Substitutions in a nanobody designed against a Crp/Fnr family regulator

Target, a Crp/Fnr family transcriptional regulator from Eubacteriales: MLSAAGLNRVDLLKELSSYLVNFAEKLPVMEVDRGTVILTPEDPRAVLYLIRDGRVQLYKITADGKQCTLTILQTGDIFGETHLFCTGCRQVYASALTDAVLYSIDSDLFQKLMLENPGLGLQMLAWTSRRLQETEDLLEQIAYGDVRARVLYQLLRLCEDFGMPEEEGCRLNIQLTQQDLANMVAASRETVSTLLGQLGREGLIDTSQRQWLVRCAEIKLDRE

Starting binder, a nanobody (VHH) of 125 residues: QVQLQESGGGLVQAGGSLRLSCAASGGTSSINVMGWFRQAPGKEREFVAASDRSTGARYYADSVRGRFTISRDNAKNTVYLEMNSLKPEDTAVYYCAAGDDYFGFNLKVDGYNFWGQGTQVTVSS

The two are predicted to dock like this:
């Protein structure tokens, strides 16, 4: 089951920008290179990040050192909110998948903005609810799907979040490696490589270019 | 004690370029953030740019983003500010600053432990 969350990301950035103009303060602009680790679970900083440009992955590291990617964020998305709302909770990892430009927002300032502008608080609640729904959908796929089902689910999610329409499907406006997809589906890169080859022969994906083409209308997910 | 030495200031015409350097010496192993502030006559010192060694992140005031580039040579404990497309409003004394902090809004003067003496940048029209 795919989420409709992508459109609301642009709306949230627009809402936040409007509120920030009202306070006449300049936010610091943070630039990071691809591969930069922005946030770790032990990070004590009380800072919220708003993505202005680029792609950021959120992930956990398993006990045996493997990456479990939770989501890929884009322009208009926020992260780092844990310390704003949850004392004692651990942050996830966040790292840049591309070069990225972020606003860095002090948690006290953001809390003040929400108190002065209840509409912003409602948008945060809506955003959080969509993230919860996405997590619940992912949990279903992990609990009941085989690796093929998990790959198909993630390809459809990527189409919804990053798809650019083309003649025969959706071109992903993100460059992913097979290892990136493996991290998203909790499988080895070798398993993912084999599955992508199978899906290519079935006509569901074309990975010959850096931006993959996914024939999302032809993909069916089975809840089993 | 950490000592900061700026260089590279001067007079330049609008649209021109300058490169500032700041070398840190002394007990530099604890320095994480190095950056630049500036102060025009009659105004308060304002943030320009900073580099965070631990993350590699670079921070810019919105007024200089796209025109100024901060870079760092960790082996030399030196930070550079490449200033392009200079405007008369960039005229100021530029101060190097350093601290051991990581942060969200460590863009204010009280977030930095060590300061240089400043170097004058003058942009003529």
């Amino acid at each position: 089951m795919l989420s409709a969350a992508g459109l609301n990301r642009v709306d949230l950035l627009k809402e936040l920008s409007s509120y920030l103009v009202n306070f006449a303060e300049k936010l610091p602009v943070m630039e990071v290179d691809r591969g930069t680790v922005i946030l770790t679970p032990e990070d004590p900083r009380a800072v919220l990040y708003l993505i202005r440009d680029g792609r950021v992955q959120l992930y956990k590291i398993t006990a045996d050192g493997k990456q479990c990617t939770l989501t890929i964020l884009q322009t208009g998305d926020i992260f780092g909110e844990t310390h704003l709302f949850c004392t004692g909770c651990r942050q996830v990892y966040a790292s840049a998948l591309t070069d990225a430009v972020l606003y860095s927002i002090d948690s006290d300032l953001f809390q003040k903005l929400m108190l002065e502008n209840p509409g912003l608080g409602l948008q945060m609640l809506a955003w959080t609810s969509r993230r919860l729904q996405e997590t619940e959908d992912l949990l279903e796929q992990i609990a009941y799907g085989d690796v093929r089902a998990r790959v198909l689910y993630q390809l459809l999610r990527l189409c919804e979040d990053f798809g650019m329409p083309e003649e025969e499907g959706c071109r992903l406006n993100i460059q992913l490696t097979q290892q990136d997809l493996a991290n998203m589906v909790a499988a080895s890169r070798e398993t993912v490589s084999t599955l992508l080859g199978q899906l290519g022969r079935e006509g569901l994906i074309d990975t010959s270019q850096r931006q993959w083409l996914v024939r999302c209308a032809e993909i069916k997910l089975d809840r089993e | 004690q950490v000592q900061l030495q700026e260089s590279g200031g001067g007079l330049v015409q609008a649209g021109g370029s300058l490169r500032l350097s700041c070398a840190a010496s002394g007990g530099t192993s604890s320095i994480n953030v190095m950056g630049w502030f500036r102060q025009a006559p009659g105004k308060e010192r304002e943030f320009v740019a900073a580099s965070d060694r631990s993350t590699g992140a670079r921070y810019y005031a919105d007024s200089v983003r796209g025109r100024f580039t901060i870079s760092r040579d960790n082996a030399k404990n030196t930070v550079y500010l490449e200033m392009n497309s200079l405007k008369p409003e960039d005229t100021a004394v530029y101060y190097c600053a350093a601290g051991d902090d990581y942060f969200g809004f460590n863009l204010k003067v009280d977030g930095y432990n060590f300061w240089g003496q400043g170097t004058q940048v003058t942009v003529s029209s």

The site centered on a target strand running from Val29 to Val32. Binder Arg58 and Tyr60 formed backbone-to-backbone hydrogen bonds with target Glu31 and Val29, respectively, while binder Ala57 and Tyr59 rested against target Met30. Salt bridges to target Glu31, Asp33 and Arg52 accompanied this pairing, and the binder's CDR3 loop reached target Pro28, Pro44 and Ser104.

All structures and outcomes were computed, and none was tested by experiment. Residues were numbered sequentially along each chain, not by an antibody scheme. Each mutant was made from, and compared with, the best design so far, called the incumbent.

1. The substitution p.Leu107Ser replaced a CDR3 leucine that lay against target Pro28. Calculations indicated that it strongly favored complex formation, and the mutant became the incumbent. Serine still touched Pro28, while binder Phe105 lost its contact with target Ser104. These contacts did not explain so large a gain, although a small polar residue may have suited the loop's conformation better.

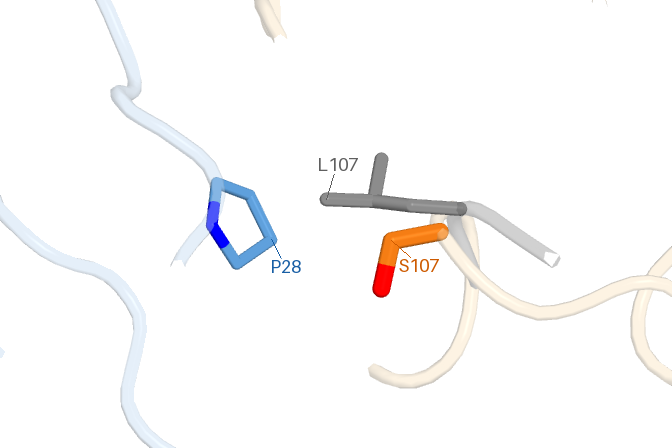
The substitution p.Leu107Ser beside target Pro28, with the old side chain in gray, the new one in orange and the target in blue. In every panel, a dashed line is a polar contact in that particular model; some don't hold up in repeat predictions, and the text doesn't count them.

2. In CDR1, p.Val33Ile enlarged a valine that had no consistent contact with the target. Binding was predicted to be better, and the substitution was carried forward. Isoleucine made no steady contact either, so the benefit was presumably indirect, perhaps from fuller packing within the nanobody.

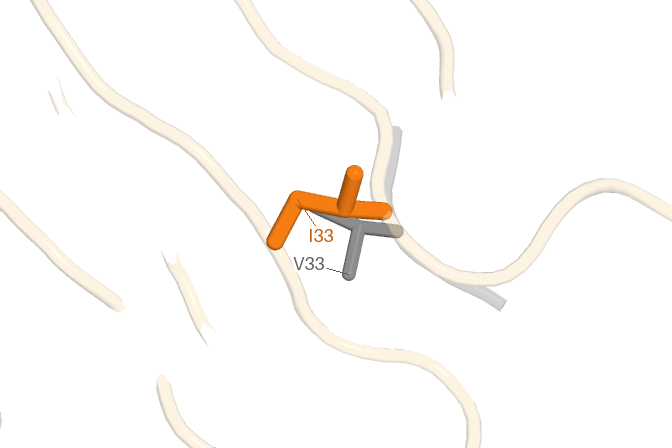
The substitution p.Val33Ile, with no target residue near enough to be drawn.

3. The mutant p.Asp52Ile exchanged a CDR2 aspartate, then without a stable target partner, for a branched hydrophobic residue. As modeled, it appeared to impair binding severely, and it was discarded. No reliable bound arrangement emerged, so there were no new contacts to inspect. A polar or acidic group here may have helped CDR2 keep its shape.

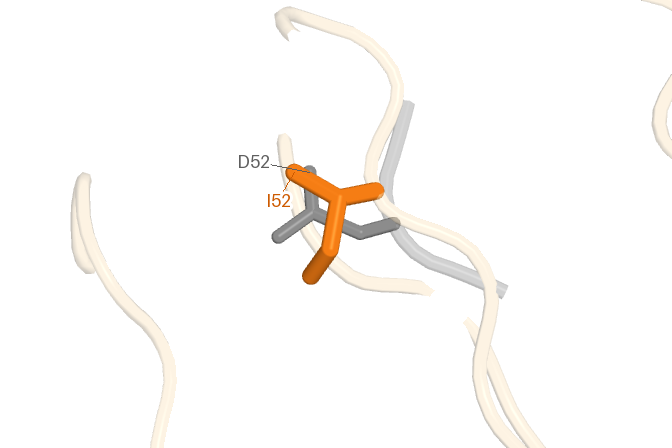
The substitution p.Asp52Ile, with no target residue within drawing distance.

4. The substitution p.Tyr59Val removed the CDR2 aromatic ring that rested on target Met30. With it, the binder was predicted to hold the target far less firmly, and the incumbent stood. The mutant could not be placed on the target with confidence. Valine was probably unable to replace the broad packing surface of the ring beside the paired backbones.

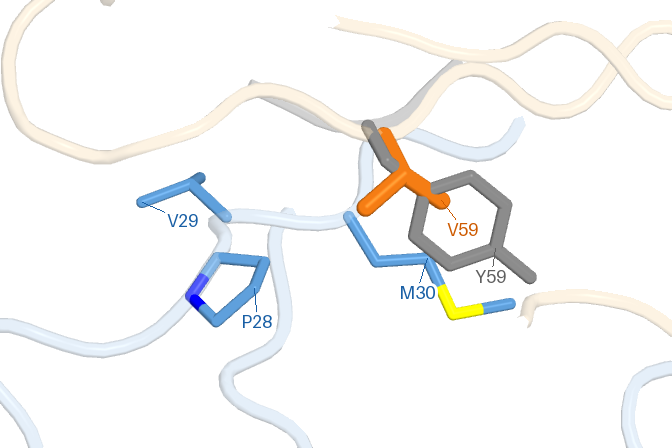
The substitution p.Tyr59Val with target Pro28, Val29 and Met30.

5. The double mutant p.Phe105Asn and p.Asn106Pro altered adjacent CDR3 residues, neither of which steadily touched the target in the incumbent. Owing to the pair, the modeled complex strengthened, and both substitutions were kept. Binder Asn105 lay against target Asp106 and hydrogen-bonded to it, binder Pro106 met target Pro28, and binder Gly104 gained a backbone hydrogen bond to target Ser104. An amide can donate a hydrogen bond to a carboxylate, and proline may have stiffened the loop while offering a nonpolar ring for packing. Neither substitution was tested alone, so the credit could not be divided.

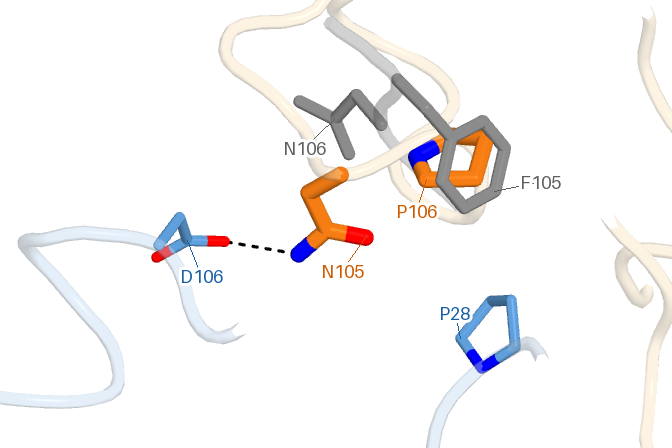
The substitutions p.Phe105Asn and p.Asn106Pro with target Pro28 and Asp106, the old binder superimposed on the new pose.

6. With p.Tyr59Leu, the tyrosine against target Met30 gave way to an aliphatic residue larger than valine. Predicted affinity fell sharply relative to the incumbent, and tyrosine was retained. Leucine still reached Met30, but binder Gly104 lost its hydrogen bond to target Ser104, and binder Pro106 parted from target Pro28. Together with the valine mutant, this suggested that hydrophobicity alone was insufficient and that tyrosine also helped to seat CDR3.

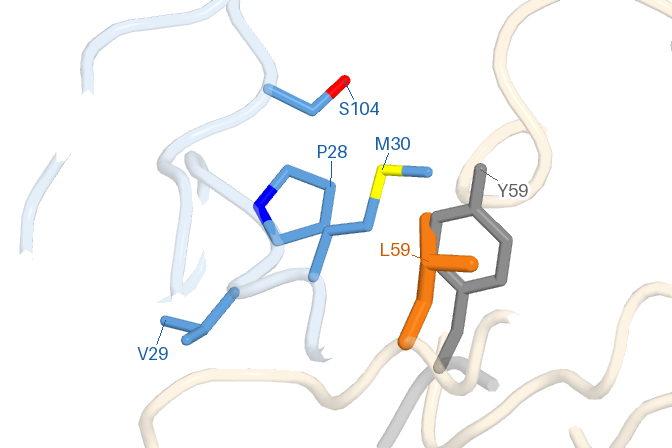
The substitution p.Tyr59Leu with target Pro28, Val29, Met30 and Ser104.

7. The substitution p.Phe103Glu put a charge in place of a CDR3 ring that only grazed target Arg45, Val47 and Asp106. Calculations indicated that it was neutral toward complex formation, and it was not adopted. Glutamate brushed the same residues without forming a salt bridge to Arg45. The position seemed too peripheral for either chemistry to matter much.

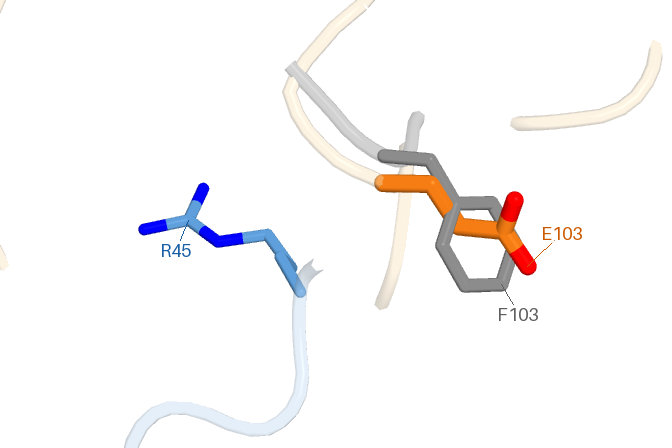
The substitution p.Phe103Glu near target Arg45.

8. The mutant p.Val109Pro changed a CDR3 valine that made no lasting target contact. Binding was expected to be comparable, and the incumbent remained. Proline likewise found no partner. The loop apparently tolerated a constrained backbone here without profiting from it.

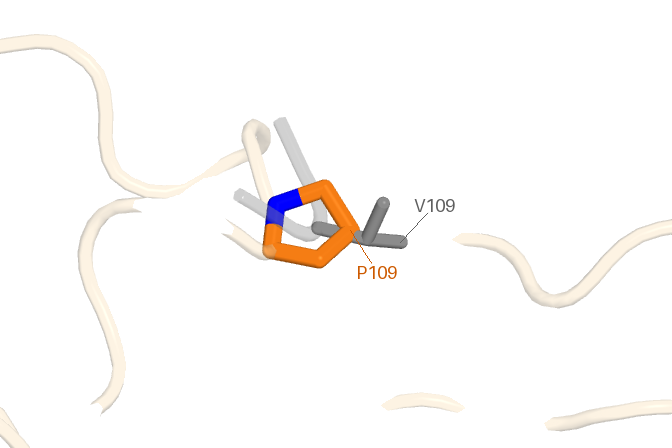
The substitution p.Val109Pro, with no target residue close enough to appear.

9. The substitution p.Lys108Tyr replaced a CDR3 lysine that, in the incumbent, formed salt bridges with target Asp106 and Asp108. In the model it appeared to leave binding essentially unaffected, and lysine stayed. Tyrosine leaned on target Asp106 and hydrogen-bonded to it. These contacts plausibly offset the lost ion pairs, which often contribute only modestly at a protein surface because water competes for the charges.

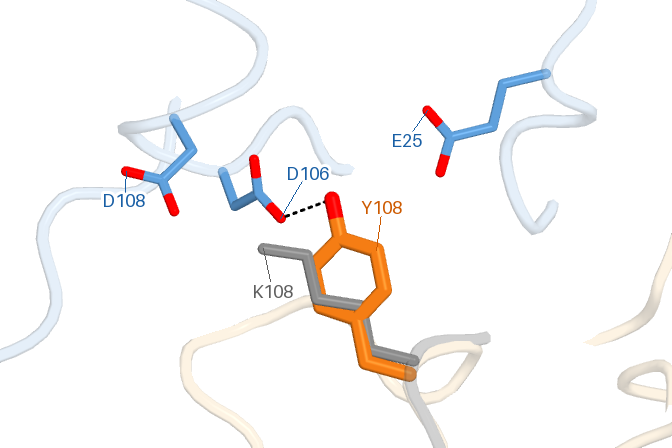
The substitution p.Lys108Tyr with target Glu25, Asp106 and Asp108.

10. Near the end of CDR3, p.Asn113Asp converted an amide with no regular target contact into a carboxylate. The binder was predicted to hold the target about as firmly, and the substitution was set aside. Aspartate did not engage the target either, so the added charge probably lay too far away to count.

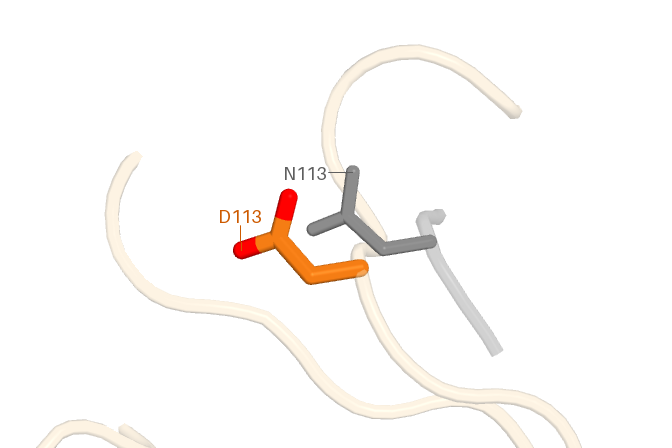
The substitution p.Asn113Asp, with no target residue near enough to be shown.

11. In CDR2, p.Gly56Ile added a bulky side chain where glycine had made only glancing contact with target Glu31. As a result, the computed complex weakened, and glycine was kept. Isoleucine settled against target Thr36 and binder Arg65 gained packing with target Glu31, but binder Asn105 lost both its hydrogen bond and its packing with target Asp106. The added bulk, or the loss of glycine's backbone freedom, may have shifted the binder so that a local gain cost more valuable contacts elsewhere.

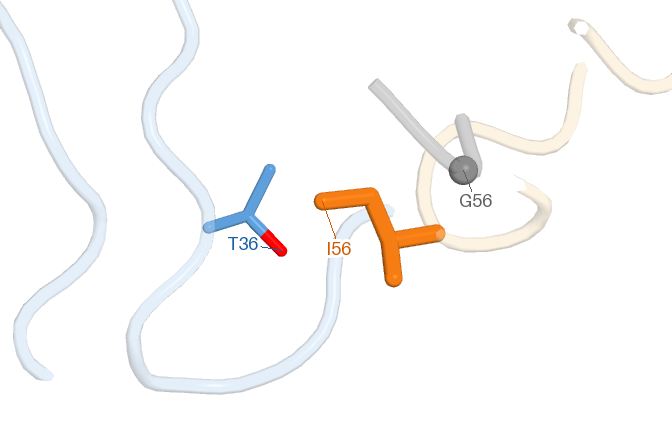
The substitution p.Gly56Ile beside target Thr36.

12. The double mutant p.Asp52Glu and p.Lys108Tyr lengthened an aspartate that by now lightly touched target Arg45, and again replaced the lysine paired with target Asp106 and Asp108. Predicted affinity stayed about level, and neither substitution was carried forward. Binder Glu52 formed a salt bridge with Arg45, while binder Tyr108 repeated its hydrogen bond and packing with target Asp106. Since p.Lys108Tyr alone had been neutral, the new bridge seemed to add little. Glutamate was nevertheless tolerated where isoleucine had not been, consistent with a preference for an acidic or polar residue.

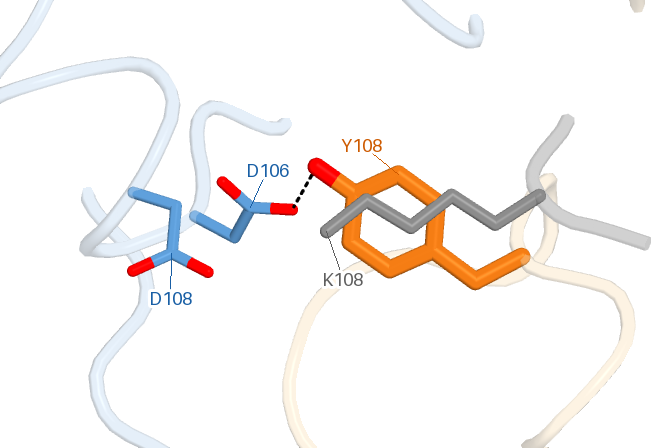
The p.Lys108Tyr substitution of the double mutant, with target Asp106 and Asp108.

13. The substitution p.Arg58Lys changed the CDR2 residue that paired with the backbone of target Glu31 and formed a salt bridge with target Asp33. Calculations indicated that it strongly disfavored complex formation, and arginine was retained. Lysine preserved the backbone hydrogen bond but lost the salt bridge. Positive charge alone was apparently not enough, probably because engaging Asp33 required the longer reach and forked guanidinium group of arginine.

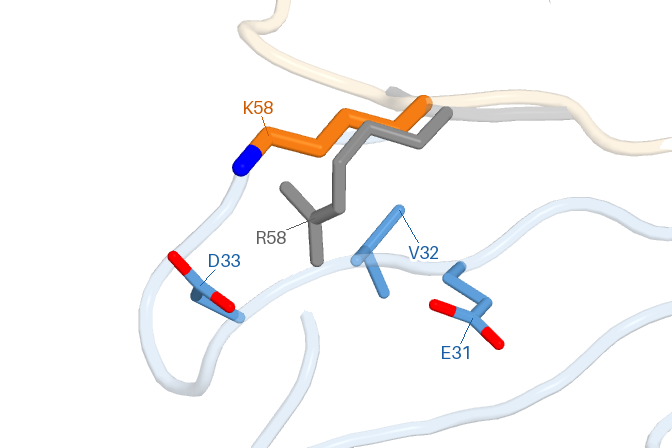
The substitution p.Arg58Lys with target Glu31, Val32 and Asp33.

14. The mutant p.Thr55Ser removed a methyl group from a CDR2 threonine that skimmed target Thr36 and Val37. Binding was predicted to be much the same, and the incumbent was unchanged. Serine kept the same faint contacts, suggesting that the methyl group had contributed little.

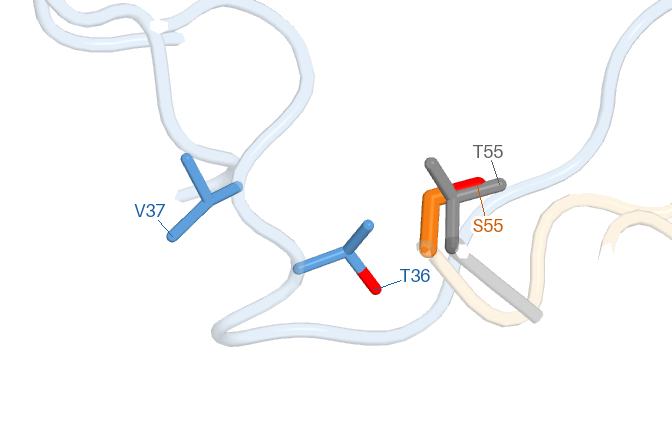
The substitution p.Thr55Ser near target Thr36 and Val37.

15. The substitutions p.Asp52Glu and p.Tyr102Leu altered a CDR2 and a CDR3 residue, each then in marginal contact with target Arg45. Modeled together, they appeared to leave binding about as it was, and neither was adopted. Binder Glu52 again bridged to Arg45, which binder Leu102 only brushed. The bridge had thus appeared in two mutants without a net benefit, although p.Asp52Glu was never examined alone.

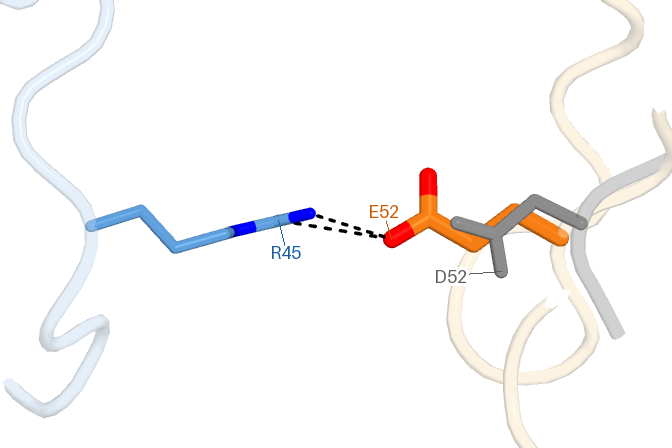
The p.Asp52Glu substitution of the double mutant, with target Arg45.

The best design was therefore the fifth mutant, which carried p.Val33Ile, p.Phe105Asn, p.Asn106Pro and p.Leu107Ser. It was predicted to bind far better than the starting nanobody, and its interface was modeled with confidence.

Final binder: QVQLQESGGGLVQAGGSLRLSCAASGGTSSINIMGWFRQAPGKEREFVAASDRSTGARYYADSVRGRFTISRDNAKNTVYLEMNSLKPEDTAVYYCAAGDDYFGNPSKVDGYNFWGQGTQVTVSS

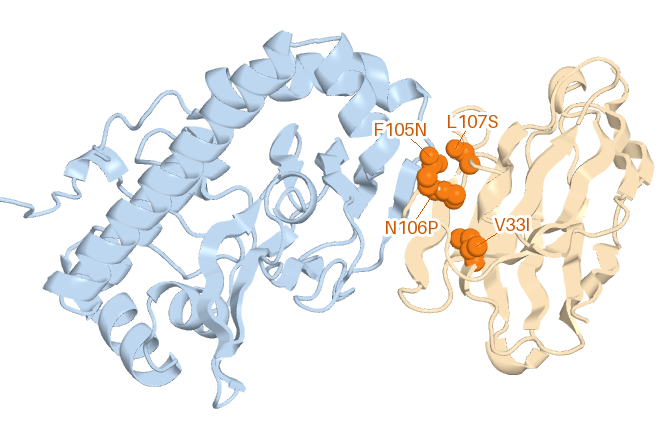
The whole final complex, with the target in pale blue, the binder in pale orange and the side chains that differ from the start as orange spheres.

The predictions favored a binder that paired its backbone with the target strand through positions 58 and 60. They called for arginine at binder position 58 to reach target Asp33, and for tyrosine at 59 against target Met30. Binder Ala57 also met Met30, binder Asp62 bridged to target Arg52, and binder Arg65 bridged to target Glu31 while lying against target Val29 and Val101, although these positions were never varied.

In CDR3, the models favored asparagine at 105 together with proline at 106, facing target Asp106 and Pro28, with the binder's Gly104 backbone bonded to target Ser104. They preferred serine to leucine at binder position 107 and, away from the interface in CDR1, isoleucine to valine at 33. Either lysine or tyrosine at binder position 108 served against the target's acidic patch, and the substitutions tried at 55, 102, 103, 109 and 113 brought no evident gain. The predictions argued against aliphatic replacements for binder Tyr59, lysine at 58, and bulky hydrophobic residues such as isoleucine in place of the acid at 52 or the glycine at 56.